How can a small protein hold on to a surface that mixes exposed backbone, acidic side chains and nonpolar patches? Any polar group it covers must give up water and find a new partner. That is the problem on this MaoC family dehydratase N-terminal domain-containing protein, from a Deltaproteobacteria bacterium. Every structure and every effect on binding here is predicted, not measured.

Target: MAVTAPYKQLIGRSTDPVMMEVEKGQIRRFAAAIGEDGAIHYDEALAKEAGFTSLVGPPTFASALHTTAGLYDELGLDDSNIMHAEEEYEYFRPIVAGDEINVTHAIADIYDKQTPTGSLVFVVIETRGNDTKGRPVFKGRRVLVELKRD

Starting 74-residue minibinder: SNPDYGFLPKVRLRLQLVEKDDDHELTVYKYENQAGQPVFPVALFNLKTKRQKVKSILADTIEEGIKIFKKKIS

The binder's fourth strand pairs with the target's E87 to Y91, while its loops reach the target's helices. Changes are always in the binder, and each mutant is compared with the baseline, the best design so far.

What do Y29->L and K53->E do in the second and fourth strands? The mutant ranks worse, with no reliable placement on the target. Y29 hydrogen-bonds to the target's E36 and rests on P59, and leucine lacks its hydroxyl. K53 lies against the target's E90, which could repel a glutamate. Either change may be responsible.

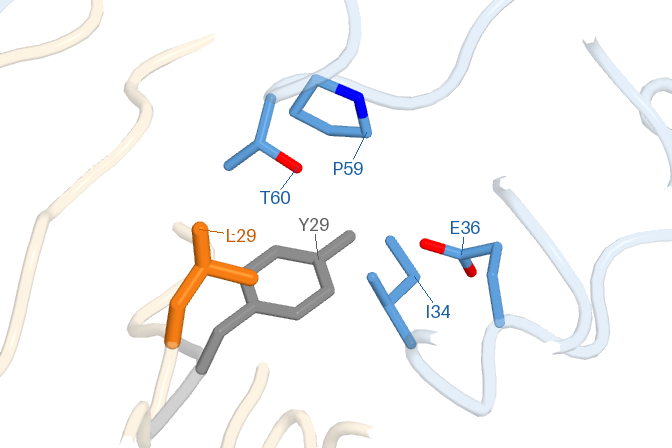
Y29->L laid onto the earlier pose near I34, E36, P59 and T60, with the old side chain gray, the new one orange and target residues blue. The close-ups each come from a single predicted structure, whose polar contacts are dashed; the text follows the consensus of the predictions, so the two can differ.

How does Y29->H fare with K72->E in the helix? It underperforms in silico, and its docking is uncertain. Histidine is shorter than tyrosine and may not reach the target's E36. K72 only grazes the target's E86, but the change puts like charges near each other.

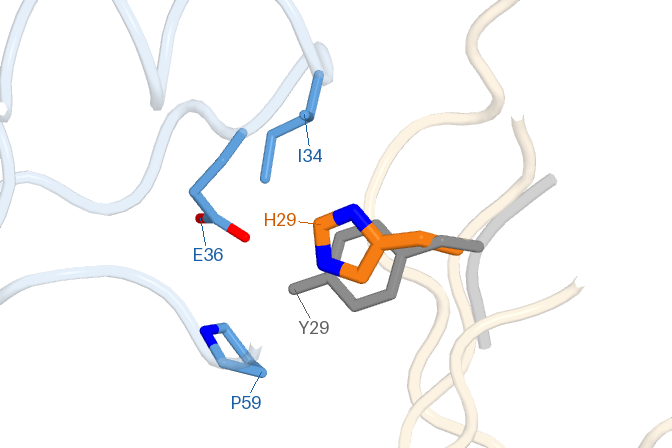
Y29->H with the target's I34, E36 and P59.

What about K55->P in the fourth strand? This ranks worse. The lysine's salt bridge to the target's E88 is removed, and no dependable pose emerges. Proline also lacks a backbone NH and may distort the pairing strand.

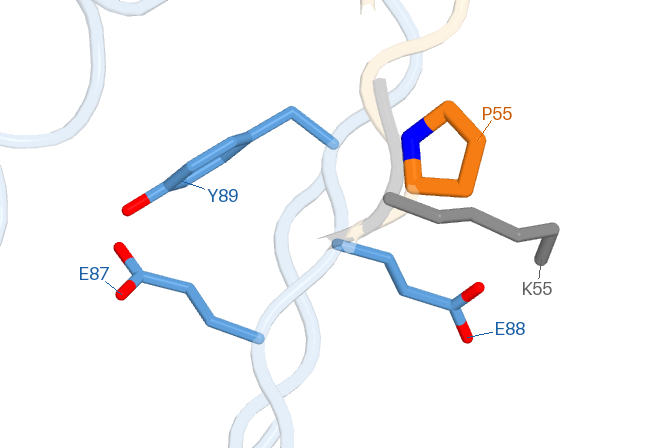
K55->P laid onto the earlier pose beside the target's E87, E88 and Y89.

And F7->W in a loop, with R51->Y in the fourth strand? The pair underperforms in silico, leaving the binding mode unresolved. F7 has no lasting target contact, whereas R51 forms a salt bridge with the target's E90 and leans on F92. Lost charge or added bulk could be at fault.

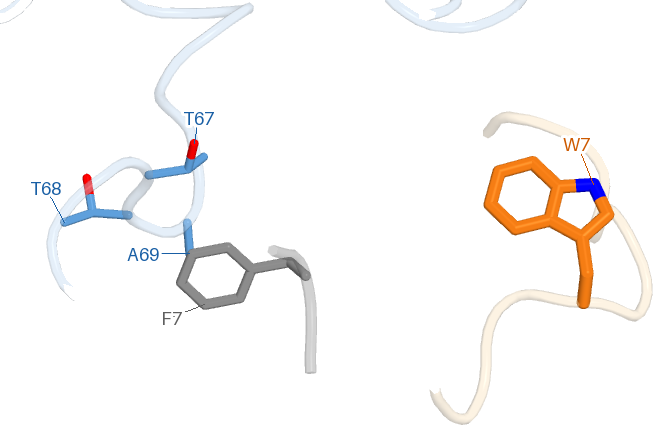
F7->W laid onto the earlier pose near the target's T67, T68 and A69.

What happens with the loop change L13->D? The mutant ranks far better and becomes the baseline. L13 touches the target's I34 through both side chain and backbone, but aspartate makes no stable contact. The binder shifts, bringing its Y29, Y31 and V54 against the target's E36, I34 and Y91, respectively. The benefit may come from this repositioning.

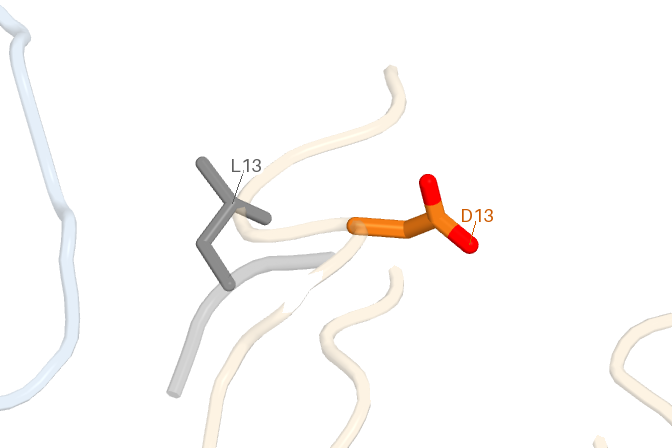
L13->D with the old binder laid onto the new pose and no target residue close enough to draw.

How do V11->E in a loop and S56->D in the fourth strand compare? They rank far worse, and the complex has no trustworthy arrangement. V11 rests on the target's nonpolar I34, while S56 pairs with the backbone of E87. An acid plausibly suits neither neighbor.

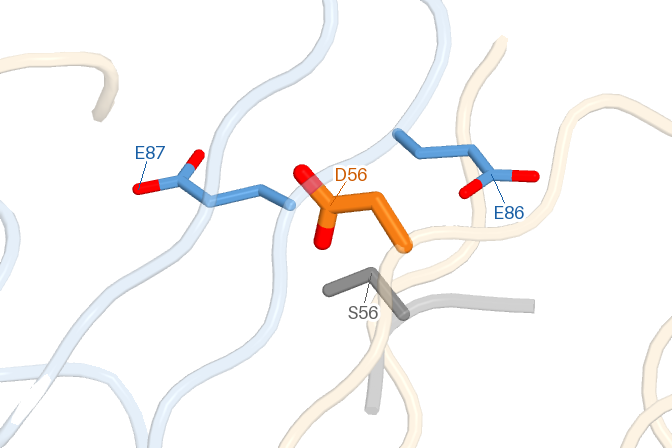
S56->D beside the target's E86 and E87.

What follows from D4->Y in a loop and Q52->M in the fourth strand? The mutant underperforms in silico by a wide margin. Methionine keeps the glutamine's contacts with the target's P59 and Y91. D4 skims the region around the target's S63 and H84, but tyrosine settles on Y91, R93 and P94. The pose moves, and the binder's Y29 loses its bond to E36, so the new packing may come at the expense of the old.

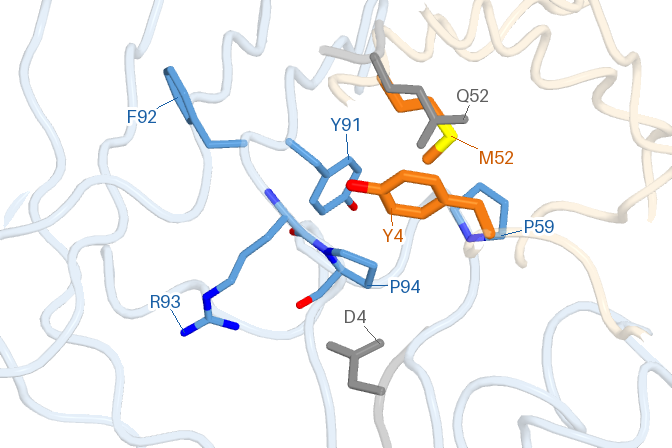
D4->Y and Q52->M near the target's P59 and Y91 to P94, with the old binder laid onto the new pose.

What of Y5->M in a loop, with R14->I in the first strand? This ranks far worse. Methionine gives up the tyrosine's contact with the target's F30. Isoleucine trades a salt bridge with the target's D37 for packing on I34 and G35, and the binder shifts. The two effects cannot be separated.

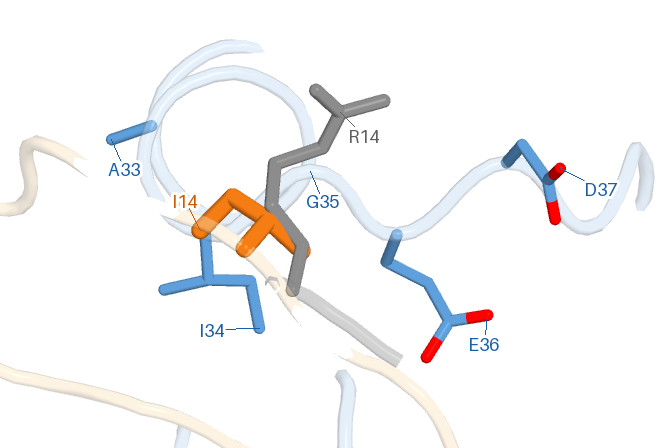
R14->I beside the target's A33 to D37.

Where do the loop changes L8->F and A35->L leave the design? It outperforms the baseline in silico, and both are carried forward. Position 8 has no consistent contact before or after. Alanine hardly reaches the target's M83, whereas leucine nestles against it, joined by the binder's Q34. That nonpolar contact is a plausible source of the gain, though it is not tested alone.

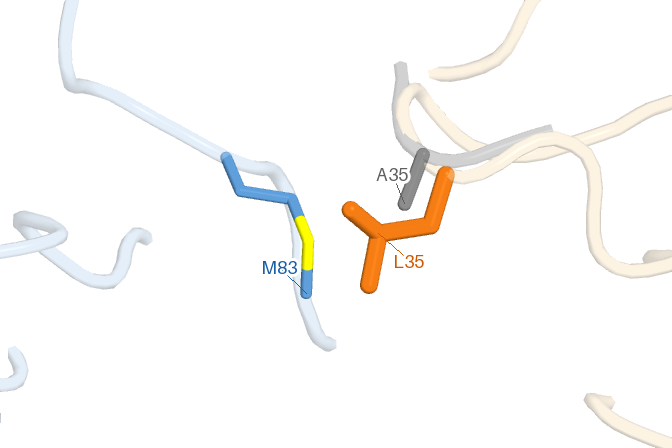
A35->L with the target's M83.

How about R14->Q and P41->Y, in the first and third strands? The ranking is about level, so neither is kept. Position 14 is by now only marginally in contact with either side chain. Tyrosine retains the proline's contact with the target's T60 and adds a hydrogen bond to E87. However, the binder's Y31 lets go of I34 and T60, so gains and losses may cancel.

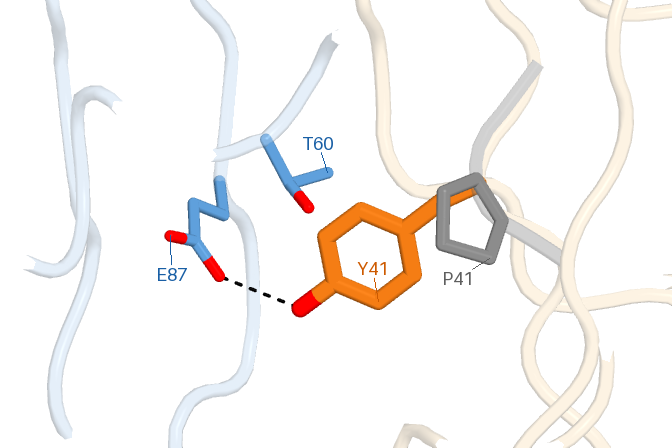
P41->Y with the target's T60 and E87.

What comes of P3->Y in a loop and S56->N in the fourth strand? The mutant ranks far worse. Proline brushes the target's H66, and tyrosine finds no regular partner. Asparagine preserves the backbone pairing with the target's E87 and even adds a hydrogen bond to it. The contacts do not explain the drop.

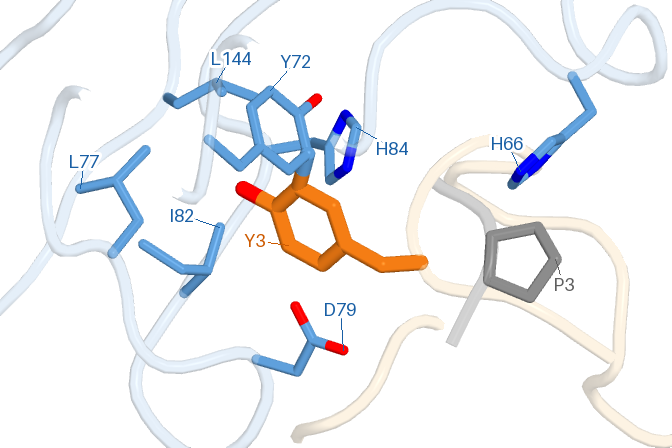
P3->Y with target residues including H66, Y72, D79 and H84.

What does D13->L do alongside F45->M in the third strand? The pair outperforms the baseline in silico and replaces it. The restored leucine packs against the target's I34, while methionine drops a faint contact with P94. In the shifted pose, the binder's F8 engages the target's S63 and E87. Since removing this leucine helped earlier, its value probably depends on the surrounding residues and pose.

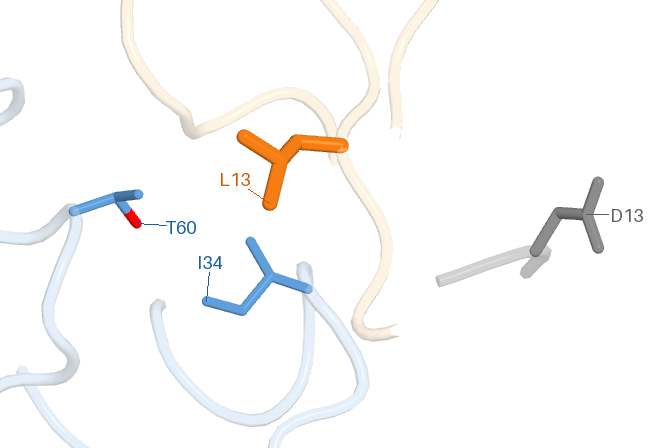
D13->L near the target's I34 and T60, with the old binder laid onto the new pose.

How does V54->H in the fourth strand turn out? It underperforms badly in silico. Valine sits on the target's P59 and Y91. Histidine keeps the backbone pairing with Y89 and adds hydrogen bonds to E87 and Y91, but leaves P59. The binder's F8 and S56 also lose hydrogen bonds, suggesting that a larger, polar ring fits poorly here.

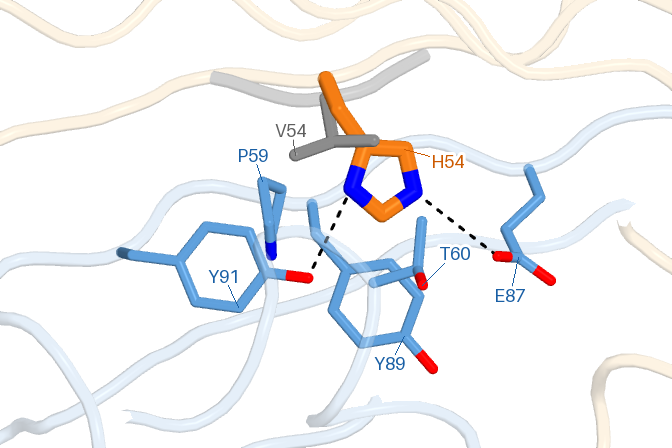
V54->H among the target's P59, T60, E87, Y89 and Y91.

And the loop change L35->N? The mutant ranks far worse. Asparagine abandons the target's M83 and hydrogen-bonds to D37. The pose shifts, costing the binder's F8, R14 and L15 their contacts with S63, I34 and E36. Leucine's nonpolar contact appears to help hold the binder in position.

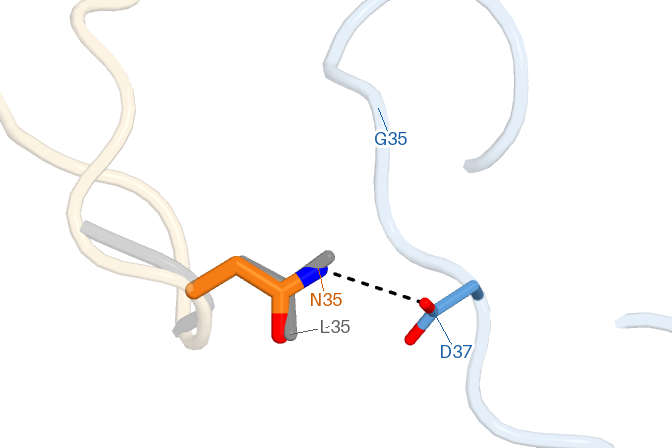
L35->N near the target's G35 and D37, with the old binder laid onto the new pose.

What results from V54->S and K55->L in the fourth strand? They underperform heavily in silico, with no convincing pose. Serine offers little nonpolar surface to the target's P59 and Y91, and leucine cannot form a salt bridge with E88. Both losses may contribute.

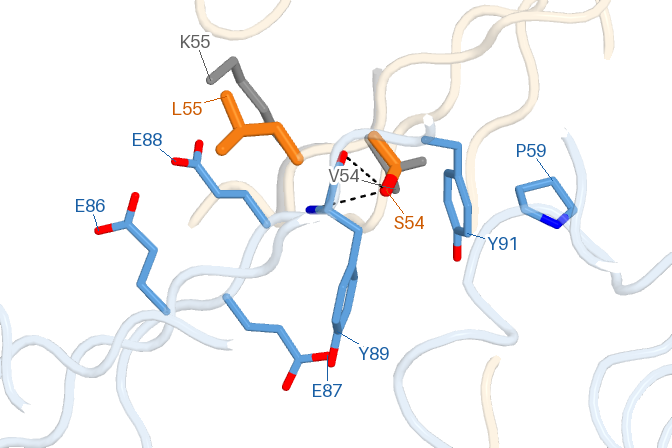
V54->S and K55->L with the target's P59, E86 to Y89, and Y91.

What does R51->I do in the same strand? It ranks about the same, and the baseline stays. Arginine's salt bridge with the target's E90 and packing on F92 give way to glancing contacts, while the binder's D4 meets T68. That salt bridge seems dispensable here, which weakens lost charge as an explanation for the earlier R51->Y mutant.

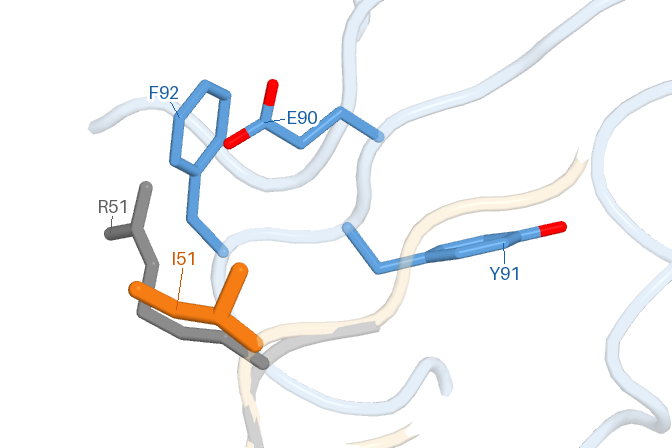
R51->I beside the target's E90, Y91 and F92.

Which design comes out best? The one carrying L8->F, A35->L and F45->M, with position 13 back to leucine. It ranks far better than the start, and its interface is predicted with confidence.

Final sequence: SNPDYGFFPKVRLRLQLVEKDDDHELTVYKYENQLGQPVFPVALMNLKTKRQKVKSILADTIEEGIKIFKKKIS

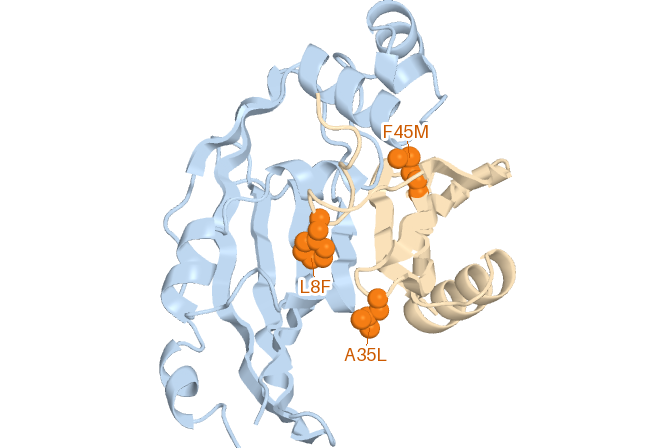
The final complex, with the target pale blue, the binder pale orange and side chains that differ from the start as orange spheres.

What does this target want from a binder? The predictions favor a strand whose positions 52, 54 and 56 pair with the backbone of the target's Y91, Y89 and E87. They favor a compact nonpolar side chain at binder position 54, over the target's P59 and Y91, and leucine at 35 against M83. Lysine at 55 facing E88, tyrosine at 29 reaching E36 and serine at 56 look worth keeping, though most evidence for them comes from paired changes. The binder's F7 and F8 meet the target's S63 and E87, and its residues 13 to 15 cover I34. Position 13 depends on context, and 51 tolerates isoleucine.

The predictions disfavor proline at 55, polar replacements at 35 or 54 even when they add hydrogen bonds, and, more tentatively, new acids facing the target's glutamate-rich strand.